# Heavy- and light-chain changes in an antibody Fv against a bacterial sulfur carrier protein

The target is the bacterial molybdopterin synthase sulfur carrier subunit, a small protein that supplies sulfur for building the molybdenum cofactor. The binder is an antibody Fv, a paired heavy-chain and light-chain variable domain.

Target sequence: MIVKLLVFGIFTDIFGANQVDFELPTPINVGQLKAFIAKKFPQTEALNFAIAVDETYADDDLIINENQIIALIPPVSGG

Starting binder, heavy-chain and light-chain: VH: QVQLQQSGSEMARPGASVKLPCKASGDSFTDTPFHWVKQRHGHGPEWIGNILPGSGYTNYAEKFKNKVTLTVDRSSRTVYMHLSRLTSEDSAVYYCTRRIGTEGKNYWGQGTSLTVSS VL: DILMTQTPLSLPVSLGDQASISCRSSQNLLSEEGNYELEWYLQRPGQSPKLLIYKASNRVSGVPDRFSGSGSGTDFTLKISRVEAEDLGIYYCFQTLSIPNTFGGGTKLEIK

Modelled complex:
């Protein structure tokens, strides 16, 4: 399935853009998406990044559907 | 100091394949993508795609999806652009480029001039 | 894909003139982080493109202050307050908001 990723901070460096169409396996929930991202981009494994789905922070159990907008929100680091 | 080393000129015949290198020095190799840009003589540049060396993750512009394959050799710190089924339309200068750090630091190779002719 | 349209295609000037180059995008370039993801490049003959401006208005370190970028939404401008010989070449705008990233068609800055 294809979703739109909105990416922030370190993820913009990873993708080279602020938004990208991204292919995911189906079915997948938010917790599985976090694991998928950490596996595909090992440099993100130590980050405690959050997921928002259609502008709302999402619990790990939320099922992701095609054409949703998924935000990958890294933690803010000081300075 | 970050540098991107490309070959200067490449020659190929129609129907052949070619593999264009981009070798990085002076920085972390794995953490930021390499981008590729095509520029035909007398034309503006076109973004081809990118590759993140640490994961091998790639993106391609639709126009290049069936022409180009990007690969990485981490041991030599080199990214390769593979071009297949060459035609005269593939004759161009090909640049590799990276953004390193934040705040507008980016680096361009000097470009590889590919000539496809019989 | 985001289309990038530059005007004029050619801009003849005398040295010391002010120059103004326009770029229009087919979509708003504002990111969710509040930045306009637009870059300006200069390409001199026989050279690779050189980044001048990022995020619409920020000069890269070492770029002379006679270069300034402005704009918002879909409309962006590069200005050169006093053109010098080293400024001659082709200027490109480039968006980094979305994959695929896309260039404008170019504006050639040349002597009258």

Structures and binding effects alike are computed here; none has been measured. Residues are numbered sequentially along each chain, so antibody positions may differ from standard schemes.

The site on the target combines greasy and polar surface. Its central stretch runs from T12 to V20, flanked by L6, V7, F8 and G9 on one side and by F22 and the K40–Q43 segment on another. In the starting model, the heavy-chain covers D13, I14, F15, F22, K40 and F41, chiefly through P33, N50, L52 and Y57. The light-chain covers L6, F8 and the A17–V20 strip through S31, E32, E33, E37, L97, S98 and I99.

## Heavy-chain H35→Y with light-chain T96→S

H35 lies in CDR-H1, with only a loose approach to target G16. T96 lies in CDR-L3, similarly loose against G16, A17 and N18. The design replaces the first with a larger aromatic residue and trims the second to serine.

As a result of H35→Y and T96→S together, predicted affinity toward the target is neither gained nor lost to any clear degree, and the starting binder remains the running best. Y35 makes no lasting target contact, while S96 keeps the same loose neighbours. Light-chain I99 loses a backbone hydrogen bond with Q19, apparently without a net penalty. Since neither original side chain was firmly engaged, a small effect is unsurprising.

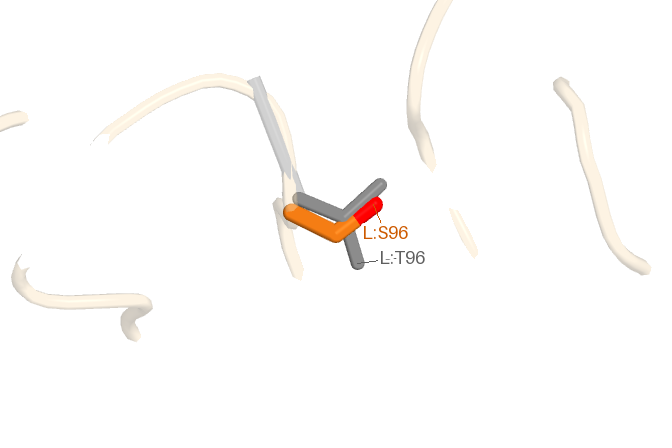
Close-up of light-chain T96→S, with the old side chain in gray and the new one in orange; target residues would be blue, but none is close enough to be drawn. Dashes in these pictures mark polar contacts in a single prediction; the text follows the consensus of the predictions, so the two can differ.

## Heavy-chain S55→L with light-chain N101→S

S55, in CDR-H2, sits lightly against target K40, F41 and P42. N101, in CDR-L3, is lightly placed near G16 and A17. Leucine brings bulk and greasiness to the first position; serine shortens the second.

If S55→L and N101→S were made, predicted binding to the target would probably be compromised, so the running best is unchanged. The modelled complex is too uncertain to assign new contacts. Leucine gives up serine's polarity beside K40, which may contribute, but the two changes cannot be separated.

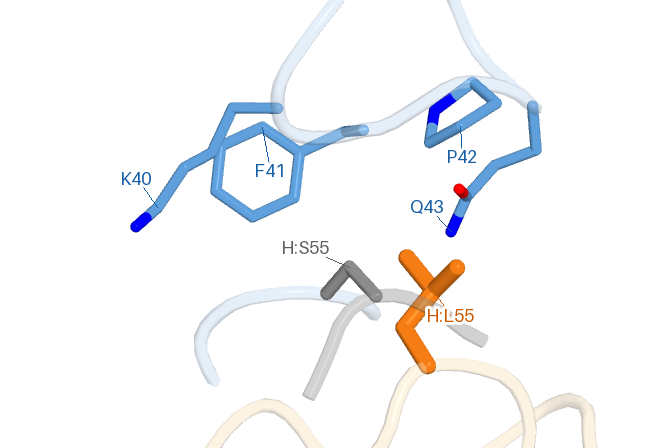
Close-up of heavy-chain S55→L, with target residues K40, F41, P42 and Q43.

## Heavy-chain N50→D with heavy-chain S55→K

Both positions belong to CDR-H2. The N50 side chain hydrogen-bonds to the backbone of target F15, and S55 again rests lightly near K40, F41 and P42. The design introduces an acid at 50 and a base at 55.

Think of N50→D with S55→K as a large predicted downgrade to binding; the starting binder stays in place. No dependable new contacts can be read from the model. One plausible cost is the placing of a positive lysine near the target's own positive K40, though the altered N50 could equally be responsible.

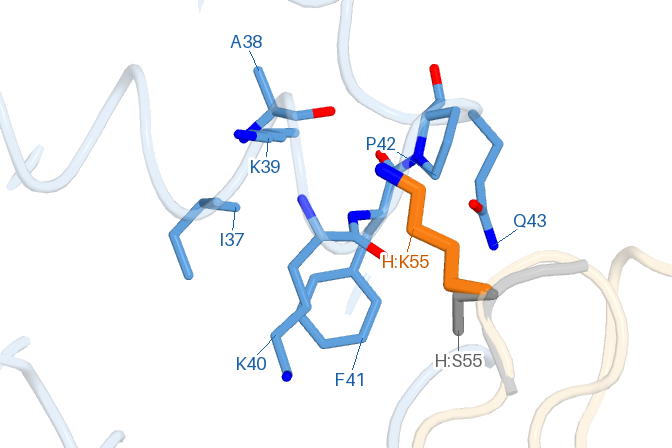
Close-up of heavy-chain S55→K, laid onto the earlier design's pose, with target residues including K40, F41, P42 and Q43.

## Heavy-chain T30→S with heavy-chain P33→Q

These changes fall in CDR-H1. T30 has no lasting contact with the target, whereas P33 rests against D13. Serine is a modest trim at 30; glutamine is a longer, polar replacement at 33.

The reading of T30→S with P33→Q is a probable large loss in predicted affinity, and the running best is retained. The model does not settle where the new side chains lie. Replacing compact proline with a flexible polar chain may disturb the surface facing D13, but no design here tests either change alone.

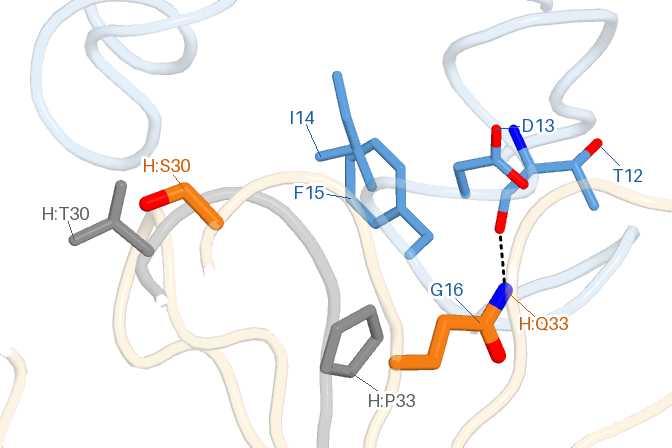
Close-up of heavy-chain P33→Q and T30→S, with target residues T12, D13, I14, F15 and G16.

## Heavy-chain T32→I

T32 is also in CDR-H1, in slight contact with target D13. Isoleucine exchanges its hydroxyl for a larger, wholly greasy side chain.

As a result of T32→I, predicted affinity toward the target is gained, and the I32 binder becomes the running best. I32 itself touches D13 no more than T32 did. The differences appear elsewhere: the R99 side chain now hydrogen-bonds to the backbone of G16, and the backbones of G101 and T102 bond to D13. Light-chain I99 loses its backbone bond with Q19 and its contact with V20. The gain may therefore come through CDR-H3 rather than through I32 directly, although the contacts do not prove it.

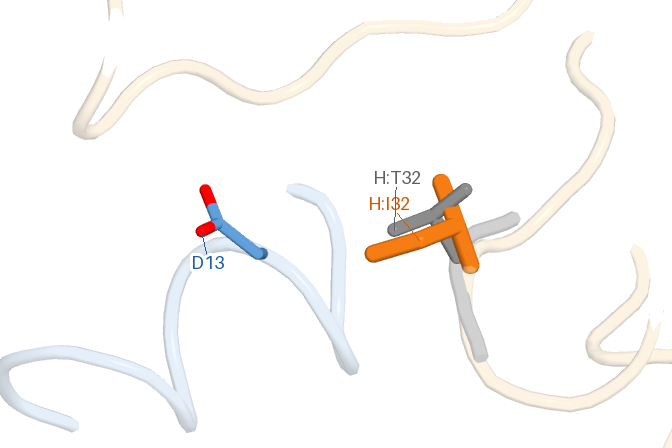
Close-up of heavy-chain T32→I, with target residue D13.

## Heavy-chain Y57→L with light-chain E33→L

Y57, in CDR-H2, lies against target F15, F22, K40 and F41. E33, in CDR-L1, contacts F8 and hydrogen-bonds to the backbone of G9. Both become leucine.

If Y57→L and E33→L were made, predicted binding would probably be severely compromised; the I32 binder carries forward. The new arrangement is too poorly defined to list contacts. Leucine lacks both tyrosine's aromatic ring and glutamate's ability to hydrogen-bond through its side chain, so either loss, or both, could matter.

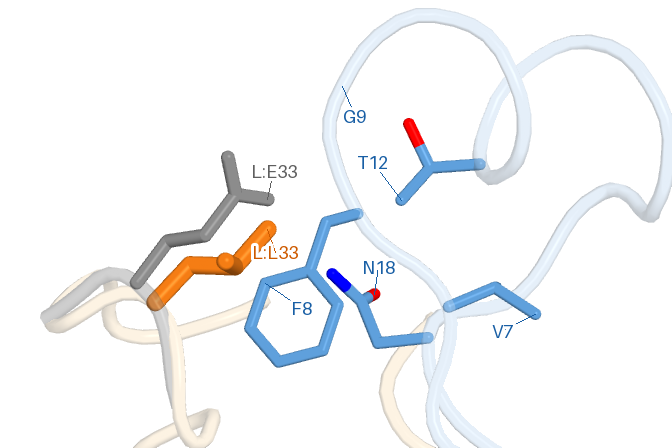
Close-up of light-chain E33→L, laid onto the earlier design's pose, with target residues V7, F8, G9, T12 and N18.

## Heavy-chain R99→M

R99 is in CDR-H3, where its side chain hydrogen-bonds to the backbone of target G16. Methionine is uncharged and mostly greasy.

Think of R99→M as a large predicted downgrade to binding in this background, leaving the running best as it was. The methionine's position cannot be read with assurance. Its side chain cannot replace arginine's hydrogen bond, which may account for part of the loss in this particular binder.

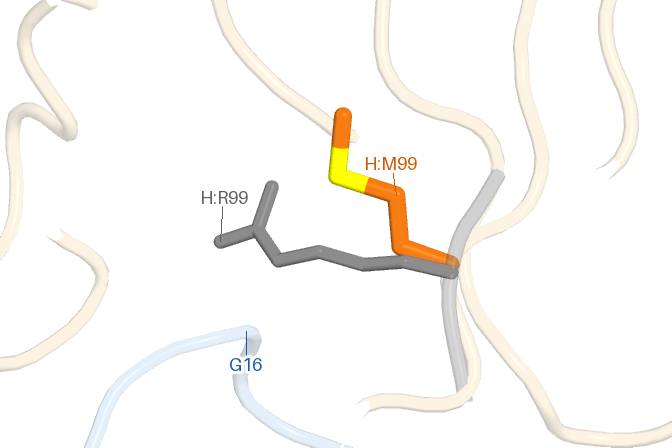
Close-up of heavy-chain R99→M, with target residue G16.

## Heavy-chain G101→K

G101 is in CDR-H3. Its backbone hydrogen-bonds to target D13, but glycine has no side chain with which to reach further. Lysine adds a long, positively charged one.

The reading of G101→K is a probable gain in predicted affinity, and the K101 binder becomes the running best. The backbone bond to D13 remains, while the new side chain lies against T12, G16 and A17 and hydrogen-bonds to N18. The added contacts offer a likely reason: lysine's length covers more surface, and its polar end finds a partner.

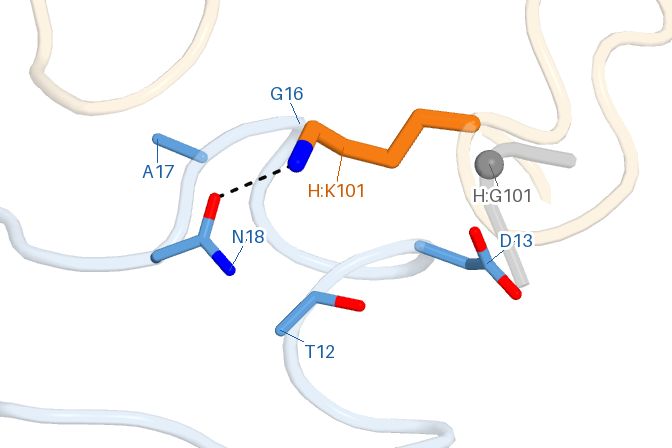
Close-up of heavy-chain G101→K, with target residues T12, D13, G16, A17 and N18.

## Heavy-chain S55→T with heavy-chain G56→D

In the running best, the S55 side chain in CDR-H2 hydrogen-bonds to the backbone of target K40. Neighbouring G56 has no lasting target contact. Threonine adds a methyl group at 55; aspartate adds a negative charge at 56.

As a result of S55→T with G56→D, predicted affinity toward the target is gained, and this pair enters the running best. T55 rests more fully against K40, F41 and P42, although the bond to K40 is no longer seen. D56 still makes no lasting contact. The contacts alone do not show which change brings the benefit.

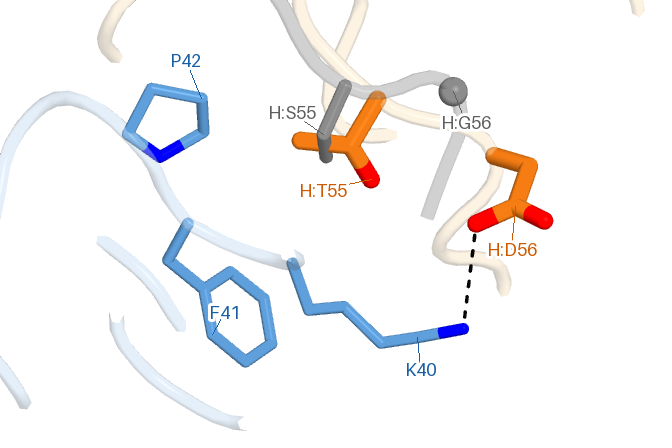
Close-up of heavy-chain S55→T and G56→D, with target residues K40, F41 and P42.

## Heavy-chain T55→S

This design restores serine at 55 while keeping D56. T55 currently contacts K40, F41 and P42.

If T55→S were made, predicted binding to the target would probably be untouched, and T55 stays in the running best. S55 retains only light contact with K40 and F41. Threonine's extra contact therefore seems to contribute little by itself once D56 is present. The earlier gain may depend on D56 or on the pair, but G56→D has not been tested alone.

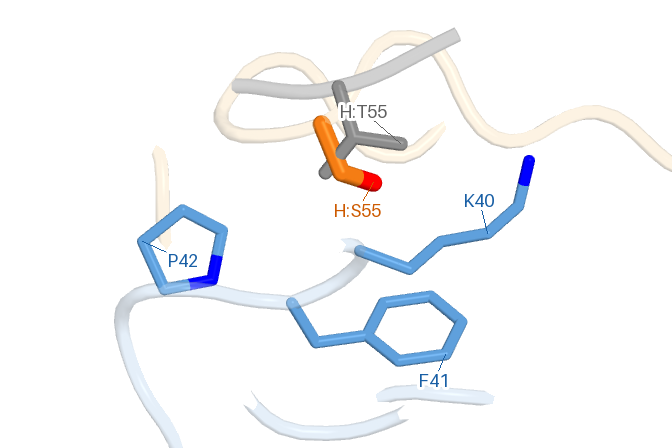
Close-up of heavy-chain T55→S, with target residues K40, F41 and P42.

## Heavy-chain K101→S with light-chain E37→S

K101, in CDR-H3, touches T12, G16 and A17, bonds to N18, and holds D13 through its backbone. E37, in CDR-L1, rests against N18. Both become the short, polar serine.

Think of K101→S with E37→S as a predicted downgrade to binding; the running best keeps K101 and E37. S101 retains the backbone bond to D13 and adds a side-chain bond there, while S37 bonds to N18. Heavy-chain P33 also gains D13, and light-chain T96 gains a backbone bond with N18. Against this, T102 loses its contacts with D13, and I99 loses V20. Serine is too short to reproduce lysine's wider coverage, a likely contributor, though E37→S may share the cost.

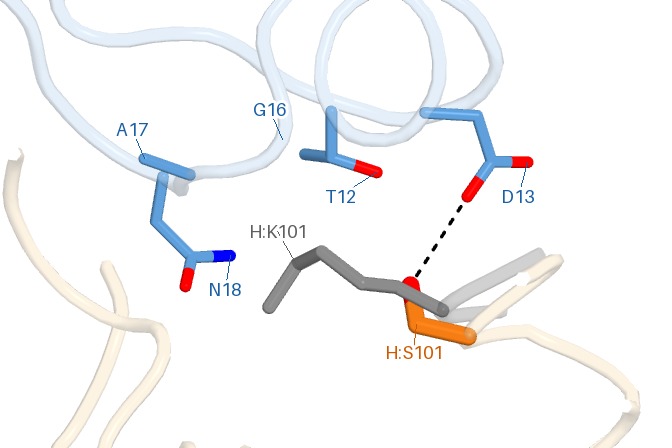
Close-up of heavy-chain K101→S, with target residues T12, D13, G16, A17 and N18.

## Heavy-chain E103→K

E103 is in CDR-H3 but has no lasting target contact. Lysine reverses its charge.

The reading of E103→K is probably no real difference in predicted affinity, so E103 remains. K103 also stays out of contact, which is consistent with the small effect.

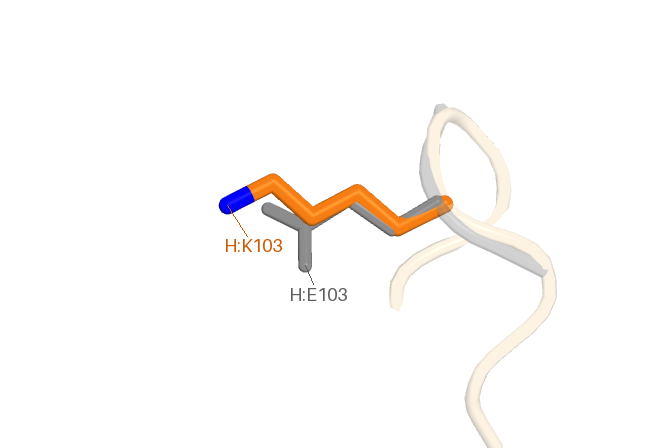
Close-up of heavy-chain E103→K, with no target residue close enough to be drawn.

## Heavy-chain K101→W

Here K101, with its contacts to T12, G16 and A17, its bond to N18 and its backbone bond to D13, gives way to a broad aromatic residue.

As a result of K101→W, predicted affinity toward the target is heavily lost, and K101 is retained. W101 keeps only the backbone bond to D13. P33 gains contact with D13, but T102 loses its backbone bond there. Tryptophan is bulky and lacks lysine's charge, so it may be unable to occupy the same place beside N18.

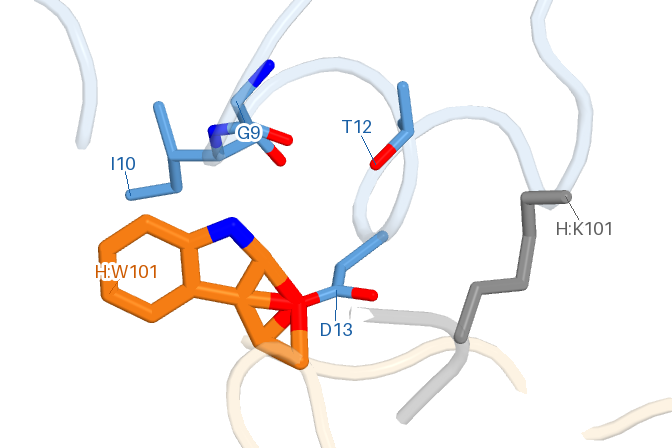
Close-up of heavy-chain K101→W, with the old binder laid onto the new pose and target residues G9, I10, T12 and D13.

## Heavy-chain N106→T

N106 lies in CDR-H3 without lasting target contact. Threonine is slightly smaller and remains polar.

If N106→T were made, predicted binding would probably be untouched, and N106 stays. T106 makes no lasting contact either. I32 moves into firmer contact with D13, but this brings no clear predicted benefit.

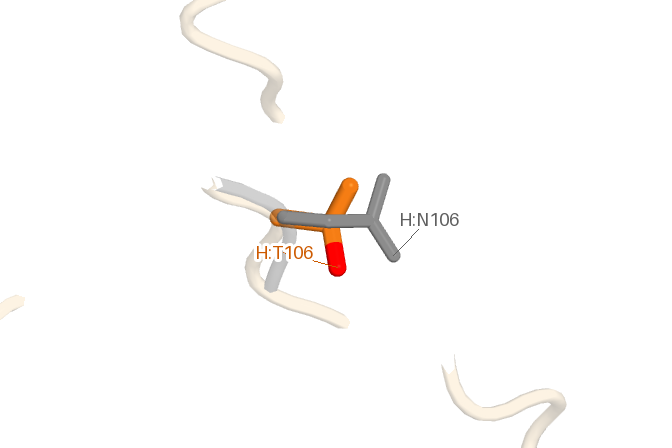
Close-up of heavy-chain N106→T, with no target residue close enough to be drawn.

## Heavy-chain R99→M with light-chain L38→V

R99→M returns in a binder that now carries K101, T55 and D56. R99 still bonds to the backbone of G16. L38, in CDR-L1, has no lasting target contact, and valine shortens it slightly.

Think of R99→M with L38→V as a neutral predicted change for binding, with the running best retained. Neither M99 nor V38 makes lasting contact, while P33 gains D13. The bond to G16 is lost without a clear penalty, unlike in the earlier background. The later changes may compensate, or L38→V may offset a cost; the contacts do not decide between them.

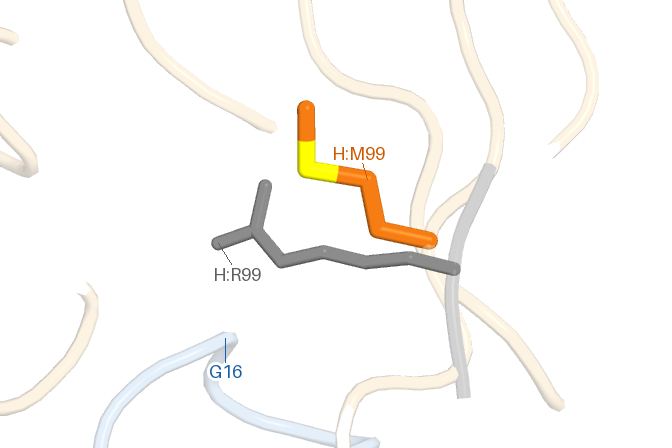
Close-up of heavy-chain R99→M, with target residue G16.

## The final binder

The overall best carries four heavy-chain changes from the start: T32→I, S55→T, G56→D and G101→K. Its predicted binding is far better than the starting binder's, although confidence in the modelled interface is only moderate.

Final binder, heavy-chain and light-chain: VH: QVQLQQSGSEMARPGASVKLPCKASGDSFTDIPFHWVKQRHGHGPEWIGNILPGTDYTNYAEKFKNKVTLTVDRSSRTVYMHLSRLTSEDSAVYYCTRRIKTEGKNYWGQGTSLTVSS VL: DILMTQTPLSLPVSLGDQASISCRSSQNLLSEEGNYELEWYLQRPGQSPKLLIYKASNRVSGVPDRFSGSGSGTDFTLKISRVEAEDLGIYYCFQTLSIPNTFGGGTKLEIK

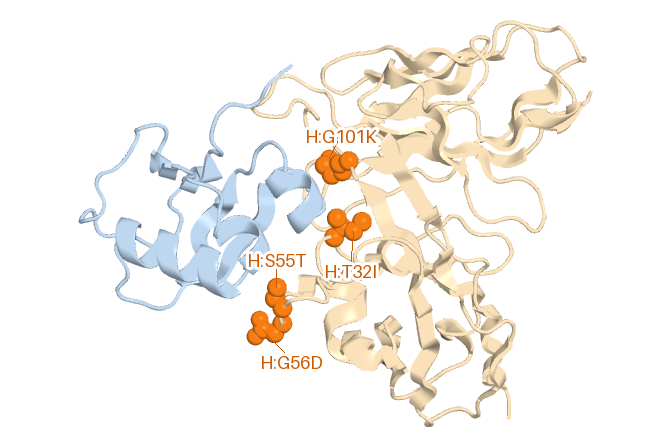
The whole final complex, with the target in pale blue, the binder in pale orange, and the side chains that differ from the start shown as orange spheres.

## What this target wants from a binder

The predictions favor a long, positively charged side chain at heavy-chain 101, able to cover T12, G16 and A17 and bond to N18. Glycine lacks that reach, and tryptophan fares much worse. Serine also falls short, though it was tested alongside E37→S.

At heavy-chain 32, greasy isoleucine is favored over threonine, even though its direct contact hardly changes. At 55, a small hydroxyl-bearing residue suits the K40–P42 surface: serine and threonine are nearly equivalent with D56 present. Leucine and lysine at 55 appear in losing pairs, so they warrant caution rather than firm exclusion. D56 may help, but its separate effect is unknown.

The models also support keeping heavy-chain N50 for its bond to F15, compact P33 near D13 and I14, and aromatic Y57 across F15, F22, K40 and F41. On the light-chain, E33 suits F8 and the backbone of G9. Changes at all four positions were tested only in pairs, so their individual importance remains uncertain. L97, S98 and I99 line the A17–V20 strip, but were never varied.

R99 is best treated as dependent on its surroundings: its loss is costly in one background and tolerated in another, alongside L38→V. Changes at positions without lasting contact, such as E103 and N106, offer little predicted return. The predictions favor preserving the established contacts and adding reach where the target offers both surface to cover and a polar partner.